# Reading a nanobody interface on tRNA dihydrouridine synthase B

The target is bacterial tRNA dihydrouridine synthase B, possibly a single domain of it: MWNADIALLCAHVRELHDFYGPAKGYRIARKHVSWYLQEHAPNDQFRRTFNAIEDASEQLEALEAYFENFA

The starting binder is a 122-residue nanobody: QVQLVESGGGSVQAGGSLRLSCAASGSVSSISYMGWYRQAPGKQRELVAAIFRSGTIIYADFVKGRFTISRDNAKNTVYLQMNSLKPEDTAVYYCKAKQRLEGSLYEHIPYWGQGTQVTVSS

Predicted structure:
Amino acid sequence: MWNADIALLCAHVRELHDFYGPAKGYRIARKHVSWYLQEHAPNDQFRRTFNAIEDASEQLEALEAYFENFA
Amino acid sequence: QVQLVESGGGSVQAGGSLRLSCAASGSVSSISYMGWYRQAPGKQRELVAAIFRSGTIIYADFVKGRFTISRDNAKNTVYLQMNSLKPEDTAVYYCKAKQRLEGSLYEHIPYWGQGTQVTVSS
């Protein structure tokens, strides 16, 4: 569940950053990832932190780091 | 090249506290991320806490407010204050840093410290 789903989510986030550019792409990716976290995360702590990120590179890094434990 | 030196590990009774330090040296200007990981025998290494260059902090869910990560930018050092320690916190704690490659949005080079043992007895 988590490894395959997270790999696809991270690839989608990267595609959004690439397609829309980092400045617009991180806002769009925020919505997609926030919906995923609302459905699957054990609490709201990471989702709130993730939604506050305003940098495309950091956004992806934080997502990957948080989900390292769900492998 | 980045070198990481951890300190502050040791043995403590359950309910006790420890403070870990990780000092980074070398090519530190491009570090985007520093964090703490832990590995107990027979288990996979897991994220404990991380702090990004921007100041964003993430914690693993199991931390539940017991640990606090902080950074002293002048010293290129991150700290992990561990309170209310439990026997299940017993592990080797590793410092990790990620250096962003010049000209890349996503590529990083990871660096790891040698680890410091934390033992919590009941």
């Amino acid at each position: 569940m988590w490894n395959a789903d997270i790999a696809l989510l991270c690839a989608h986030v990267r595609e959004l950053h690439d397609f829309y550019g980092p400045a617009k792409g991180y806002r769009i990716a925020r919505k997609h990832v926030s919906w995923y976290l609302q459905e699957h995360a054990p609490n709201d702590q990471f989702r709130r932190t993730f939604n506050a990120i305003e940098d495309a590179s950091e956004q992806l890094e934080a997502l990957e780091a948080y989900f390292e434990n769900f492998a | 090249q980045v070198q990481l030196v951890e300190s502050g590990g040791g043995s403590v009774q359950a309910g006790g506290s420890l403070r870990l330090s990780c000092a980074a040296s070398g090519s530190v200007s491009s570090i985007s991320y520093m964090g703490w990981y832990r590995q107990a025998p027979g288990k996979q290494r897991e994220l404990v806490a991380a702090i990004f260059r921007s100041g964003t902090i993430i914690y693993a869910d199991f931390v539940k407010g017991r640990f606090t990560i902080s950074r002293d930018n002048a010293k290129n050092t991150v700290y992990l204050q561990m309170n209310s320690l439990k026997p299940e916190d017993t592990a080797v704690y590793y410092c990790k840093a990620k250096q962003r490659l010049e000209g890349s949005l996503y590529e990083h080079i990871p660096y790891w410290g040698q680890g410091t043992q934390v033992t919590v007895s009941s």

The site is mostly helical. The target offers an acidic stretch (Glu58, Glu61, Glu68), a largely nonpolar patch (Phe46, Ala62, Ala65, Tyr66), and a mixed surface around Arg14, His17, Ser57 and Leu60. All three nanobody CDR loops and some framework residues meet it.

All structures and effects here are predictions from a structural model, plausible but untested by experiment. Numbering is sequential along each chain, not by an antibody scheme. Each mutant changes the nanobody and is compared with the parent, the best design up to that point.

## 1. F52W and H108K

Phe52 in CDR2 lies against target Glu58, Glu61 and Ala62, while His108 in CDR3 only grazes target Ser57 and Glu61. The pair is predicted to boost binding, and this mutant becomes the parent.

Trp52 keeps the ring's contacts and adds a hydrogen bond to Glu61. Lys108 forms a salt bridge with that glutamate and a hydrogen bond to Ser57. An indole NH and a positive charge both suit a carboxylate, though their contributions cannot be separated here.

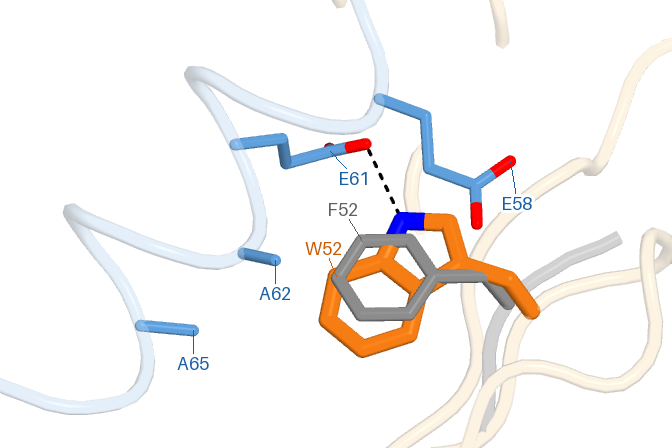
F52W beside target Glu58, Glu61, Ala62 and Ala65, with the old side chain gray, the new one orange and target residues blue. Dashes in these pictures mark polar contacts in a single prediction; the description keeps to bonds found in a majority of the models.

## 2. Y59N

Tyr59 in CDR2 just brushes target Tyr66. Predicted affinity is essentially unchanged, so the parent stays. Asn59 has no lasting contact with the target, suggesting that the ring contributes little.

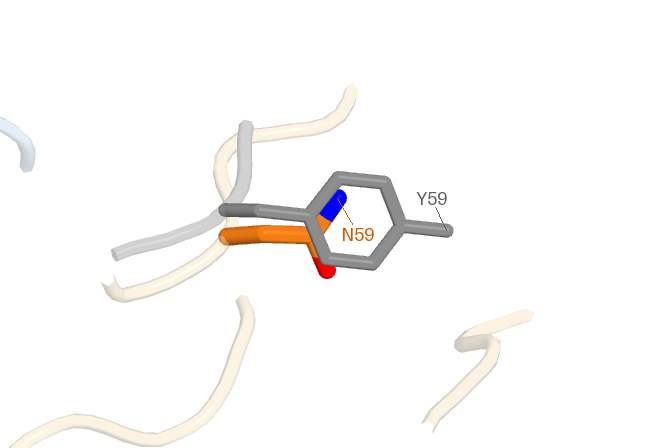
Y59N, with no target residue near enough to draw.

## 3. Y106H

Tyr106 in CDR3 rests against target Arg14, His17, Ser57 and Leu60, and hydrogen-bonds to His17. Predicted affinity increases, and the parent now carries Trp52, His106 and Lys108.

His106 keeps all these contacts except Ser57, while neighboring binder Leu105 gains target Ala56. The smaller ring may let the loop settle more closely without giving up the hydrogen bond.

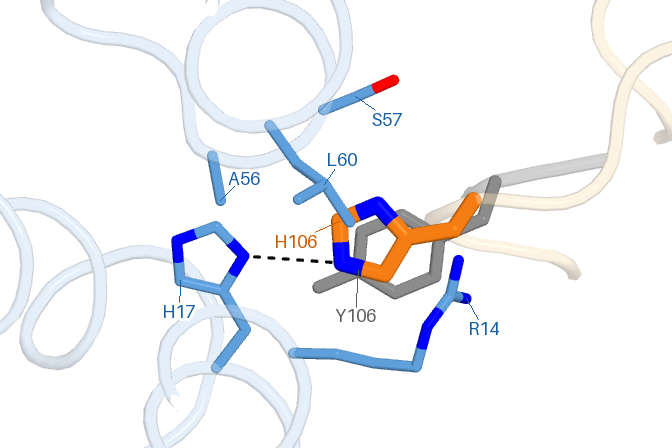
Y106H among target Arg14, His17, Ala56, Ser57 and Leu60.

## 4. S54T and L105H

Ser54 in CDR2 hydrogen-bonds to target Glu58. Leu105 in CDR3 nestles among target His17, Pro22, Ala56 and Ser57, with a backbone hydrogen bond to Ser57. The mutant is a poorer predicted binder and is dropped.

Thr54 preserves its bond and adds packing, but His105 retains only Pro22 and the backbone bond. Losing leucine's nonpolar fit is the likelier cause, although neither change is tested alone.

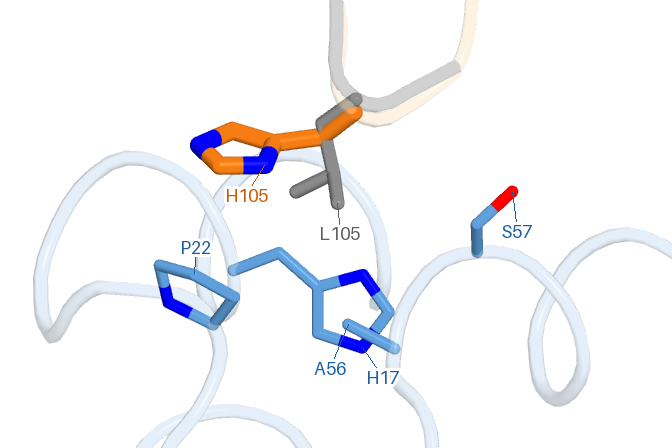
L105H beside target His17, Pro22, Ala56 and Ser57.

## 5. W52F and K98V

Trp52 covers target Glu58, Glu61 and Ala62 and hydrogen-bonds to Glu61, with which Lys98 in CDR3 forms a salt bridge. Together the changes are computed to be unfavorable, and neither is kept.

Phe52 still packs but cannot donate the hydrogen bond, and Val98 falls out of contact. Binder Ser32 picks up a bond to Glu61, apparently too little to compensate.

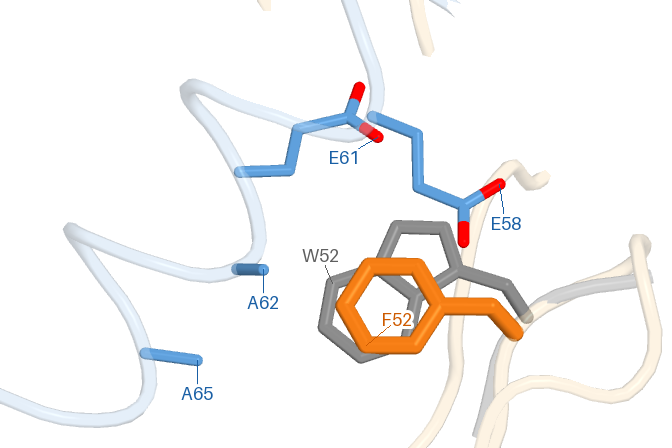
W52F beside target Glu58, Glu61, Ala62 and Ala65.

## 6. H106S

His106 touches target Arg14, His17 and Leu60, with a hydrogen bond to His17. Predicted affinity decreases sharply, and the parent stands.

Ser106 holds none of these contacts, and binder Lys98 loses its salt bridge. Serine is probably too short to span this surface, so the advantage of histidine over tyrosine is not simply that smaller is better.

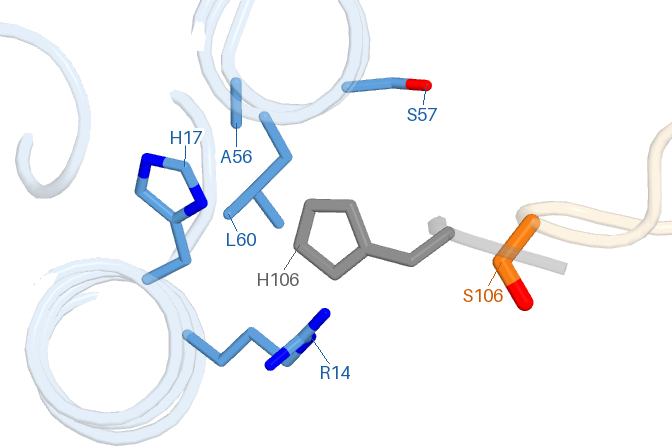
H106S among target Arg14, His17, Ala56, Ser57 and Leu60.

## 7. K98Y

Lys98 lies along target Glu61 and pairs with its charge. The predicted effect is neutral, and lysine stays.

Tyr98 keeps the packing without the salt bridge, while binder Arg100 gains a salt bridge to target Asp55. The charge at 98 seems dispensable, perhaps because of this compensation or because Lys108 also serves Glu61.

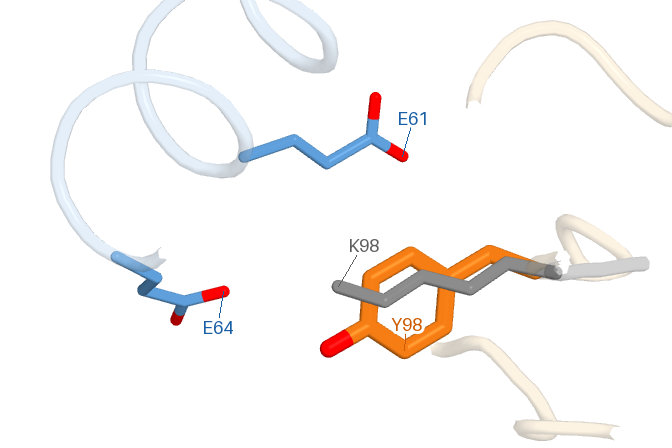
K98Y near target Glu61 and Glu64.

## 8. Y33F and K108T

Tyr33 in CDR1 leans on target Glu61. Lys108 forms a salt bridge to Glu61 and a hydrogen bond to target Ser57. The mutant is a comparable predicted binder and does not replace the parent.

Both new residues make only glancing contact. In this combination, neither the tyrosine hydroxyl nor the lysine's bonds appear essential, which hints that Trp52 matters more to the gain in mutant 1.

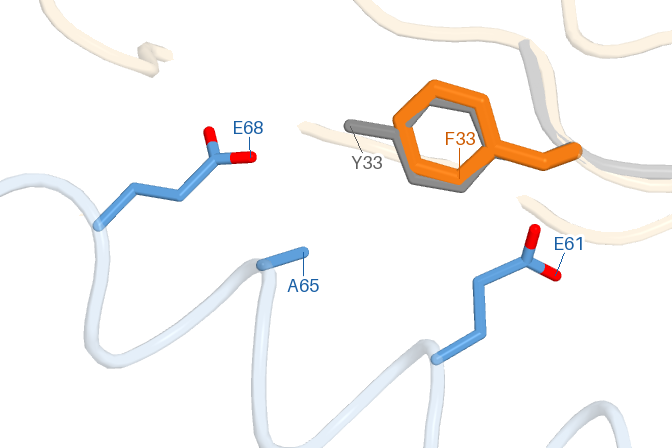
Y33F near target Glu61, Ala65 and Glu68.

## 9. T56E and L105D

Thr56 in CDR2 touches target Ile53 and hydrogen-bonds to target Glu58, while Leu105 sits against target His17, Pro22, Ala56 and Ser57. The pair is predicted to diminish binding severely and is discarded.

The model finds no reliable arrangement for the complex, so there are no new contacts to read. Plausibly Glu56 repels target Glu58, Asp105 puts a charge where nonpolar packing is preferred, or both.

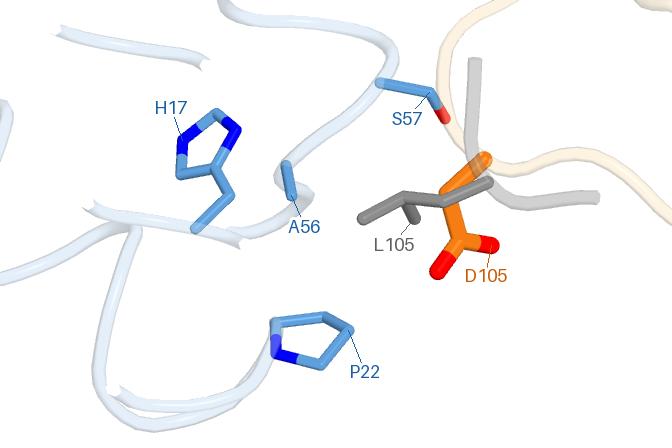
L105D with target His17, Pro22, Ala56 and Ser57.

## 10. W52F and I58V

Trp52 hydrogen-bonds to target Glu61, and Ile58 in CDR2 fits against target Phe46, Ala62 and Tyr66. The predicted effect is negative, so both residues stay.

Phe52 again loses the hydrogen bond, and the shorter Val58 no longer reaches Ala62. Both mutants that restore Phe52 fare worse, which points toward tryptophan, but each carries a second change.

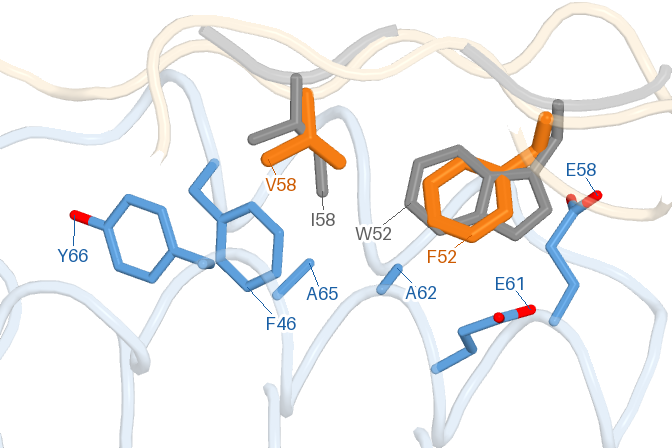
W52F and I58V with target Phe46, Glu58, Glu61, Ala62, Ala65 and Tyr66.

## 11. T56N

Thr56 contacts target Ile53 and hydrogen-bonds to target Glu58. Predicted binding holds about level, and the parent is retained. Asn56 keeps the bond but loses Ile53, suggesting that a neutral hydrogen-bond donor is enough here.

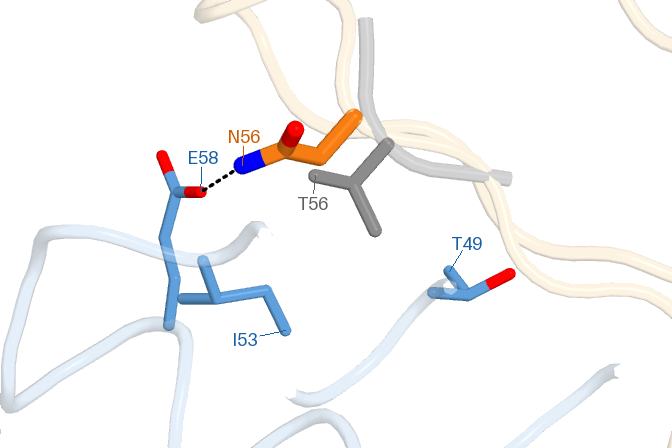
T56N near target Thr49, Ile53 and Glu58.

## 12. K96H

Lys96 in CDR3 has no persistent target contact in the parent, although it pairs with target Glu68 in the starting design. The change is computed to be unfavorable and is not kept.

His96 makes no contact either, but binder Tyr37 loses its hydrogen bond to Glu68 and Lys98 its salt bridge to Glu61. Lysine may support these neighbors or supply useful charge near the acidic surface.

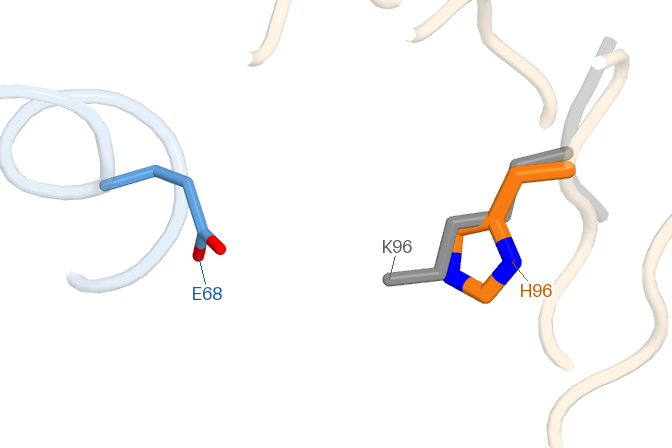
K96H near target Glu68.

## 13. I57S and I58F

In CDR2, Ile57 skims target Thr49, and Ile58 meets target Phe46, Ala62 and Tyr66. The mutant is a much poorer predicted binder and is set aside.

Ser57 still skims Thr49. Phe58 gains target Ala65 and Asn69 but loses Ala62. The ring may be too bulky to seat properly, though the serine could share the blame.

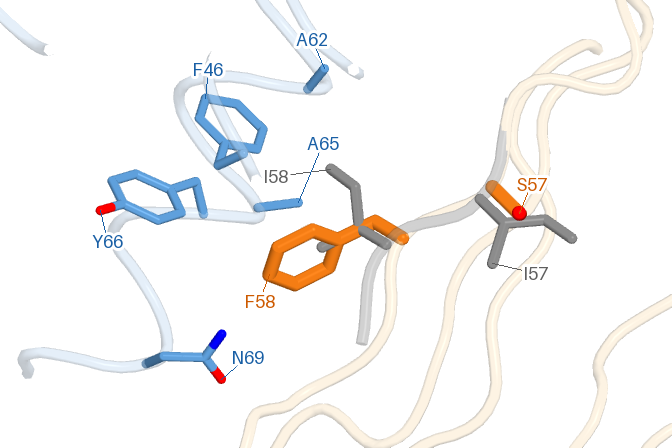
I57S and I58F with target Phe46, Ala62, Ala65, Tyr66 and Asn69.

## 14. I58Y

Here Ile58, against target Phe46, Ala62 and Tyr66, is changed alone. Predicted affinity decreases steeply, and isoleucine stays.

Tyr58 touches Phe46 and Tyr66 but, like valine and phenylalanine, misses Ala62. This patch seems to prefer isoleucine's size and branched shape to an aromatic ring.

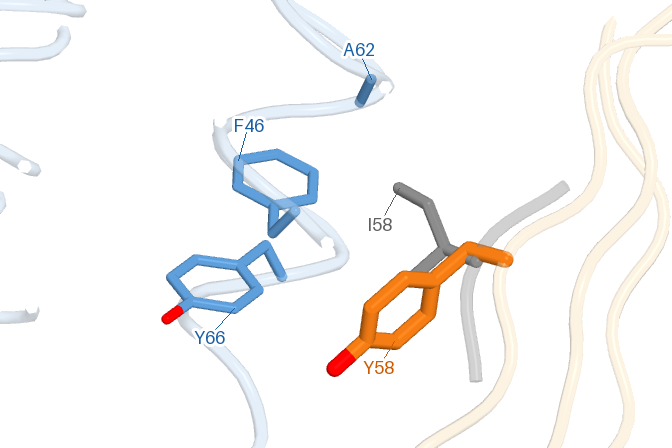
I58Y beside target Phe46, Ala62 and Tyr66.

## 15. H106L and K108N

His106 engages target Arg14, His17 and Leu60, and Lys108 bonds to target Ser57 and Glu61. These changes are predicted to diminish binding and are not carried forward.

Leu106 loses its hold on the target, Asn108 only grazes Glu61, and binder Leu105 slips off Pro22 and Ala56. Since mutant 8 tolerates losing Lys108, the missing polar ring at 106 is the stronger suspect.

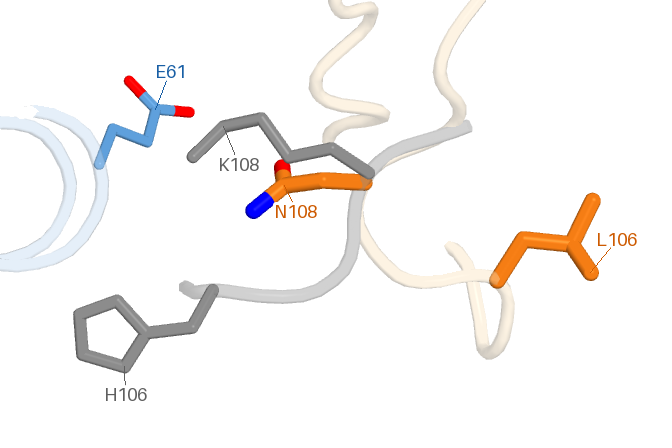
H106L and K108N with target Glu61, the old binder overlaid on the new pose.

## 16. I57V

Ile57 has only marginal contact with target Thr49. The change is computed to be neutral, leaving the parent in place. Val57 makes the same faint contact, so the extra carbon seems to matter little.

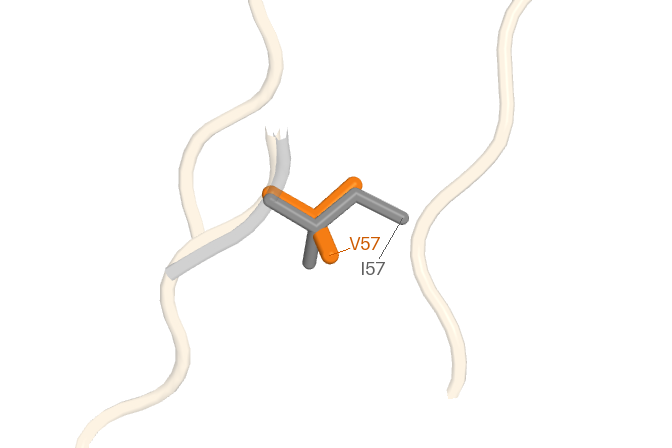
I57V, with no target residue close enough to show.

## 17. Y33R and L105Y

Tyr33 rests on target Glu61, and Leu105 on target His17, Pro22, Ala56 and Ser57. The predicted effect is strongly negative, and the parent remains.

Arg33 forms a salt bridge with target Glu68. Tyr105 hydrogen-bonds to target Asp18 and the His17 backbone, but keeps its packing only with Pro22. The new polar bonds apparently cannot replace the lost fit, and either change could be responsible.

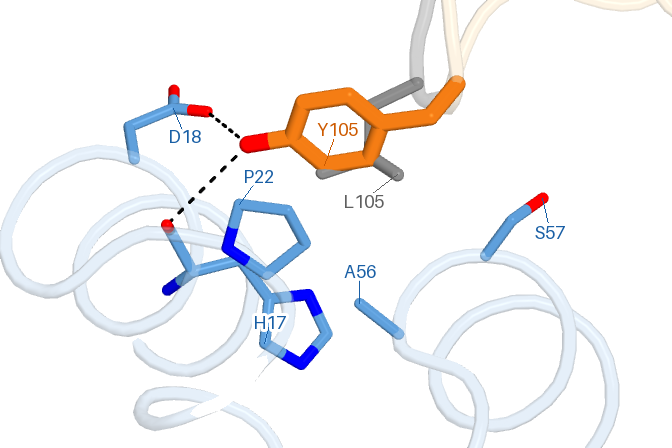
L105Y among target His17, Asp18, Pro22, Ala56 and Ser57.

## 18. Y33I

Tyr33, lying against target Glu61, is now changed alone. The change is computed to be highly unfavorable and is dropped.

Ile33 still touches Glu61, while binder Leu47 loses target Ala65 and binder Ile58 shifts from Ala62 to Ala65. These small shifts hardly explain so large an effect. A flat ring may help organize the binder's own surface.

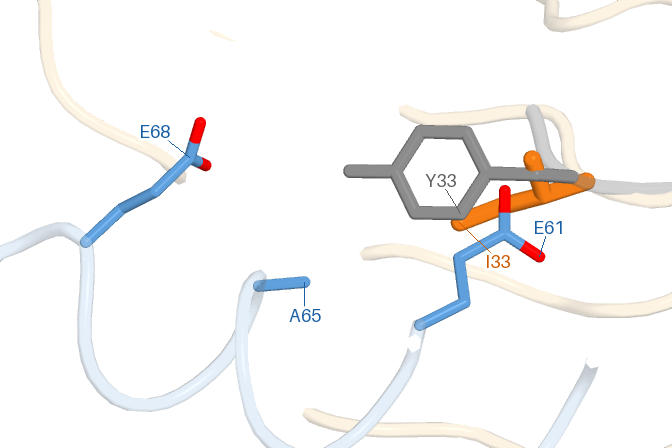
Y33I near target Glu61, Ala65 and Glu68.

## 19. Y33N

Tyr33, with its contact to target Glu61, gives way to a small polar residue. Predicted affinity decreases, and tyrosine stays.

Asn33 scarcely reaches Glu61, and binder Lys108 loses its packing there. Only phenylalanine is tolerated among the replacements at 33, consistent with a need for an aromatic ring.

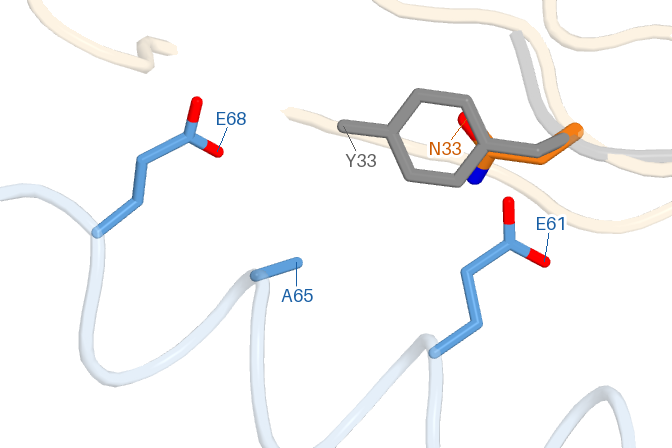
Y33N near target Glu61, Ala65 and Glu68.

## What the target wants

The best design is mutant 3, which carries F52W, Y106H and H108K and is a far better predicted binder than the start: QVQLVESGGGSVQAGGSLRLSCAASGSVSSISYMGWYRQAPGKQRELVAAIWRSGTIIYADFVKGRFTISRDNAKNTVYLQMNSLKPEDTAVYYCKAKQRLEGSLHEKIPYWGQGTQVTVSS

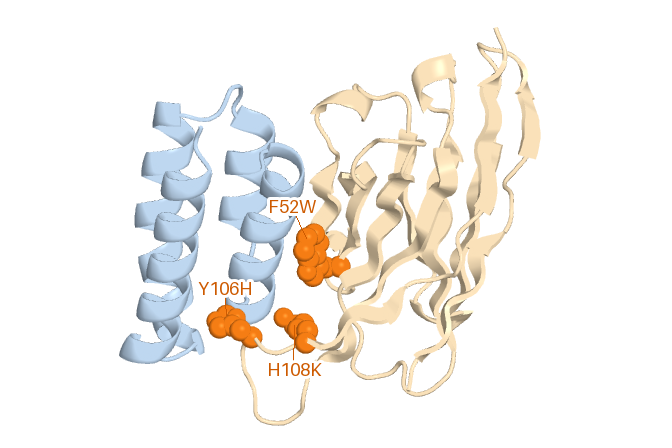
The final complex, with the target pale blue, the binder pale orange and the changed side chains as orange spheres.

In CDR3, the predictions favor a compact, hydrogen-bonding ring, His106, against target Arg14, His17 and Leu60. Next to it they favor nonpolar Leu105, although its replacements all come with other changes. In CDR2, they favor Ile58 against target Phe46, Ala62 and Tyr66.

Around target Glu61, the favored arrangement is Trp52, which both packs and donates a hydrogen bond, with an aromatic residue at 33. Lys98 and Lys108 complement the charge, but each can be replaced in some settings, whereas Lys96 is worth keeping despite lacking a steady contact. Small neutral donors at 54 and 56 suit target Glu58. Framework Tyr37 and Leu47 hold target Ala65, Glu68 and Asn69 but are never varied, and binder positions 57 and 59 tolerate I57V and Y59N.

The predictions argue against an aromatic ring at 58, a nonaromatic residue at 33 or 106, and acidic residues placed together at 56 and 105. Overall, they favor preserving a close fit over trading it for extra polar bonds.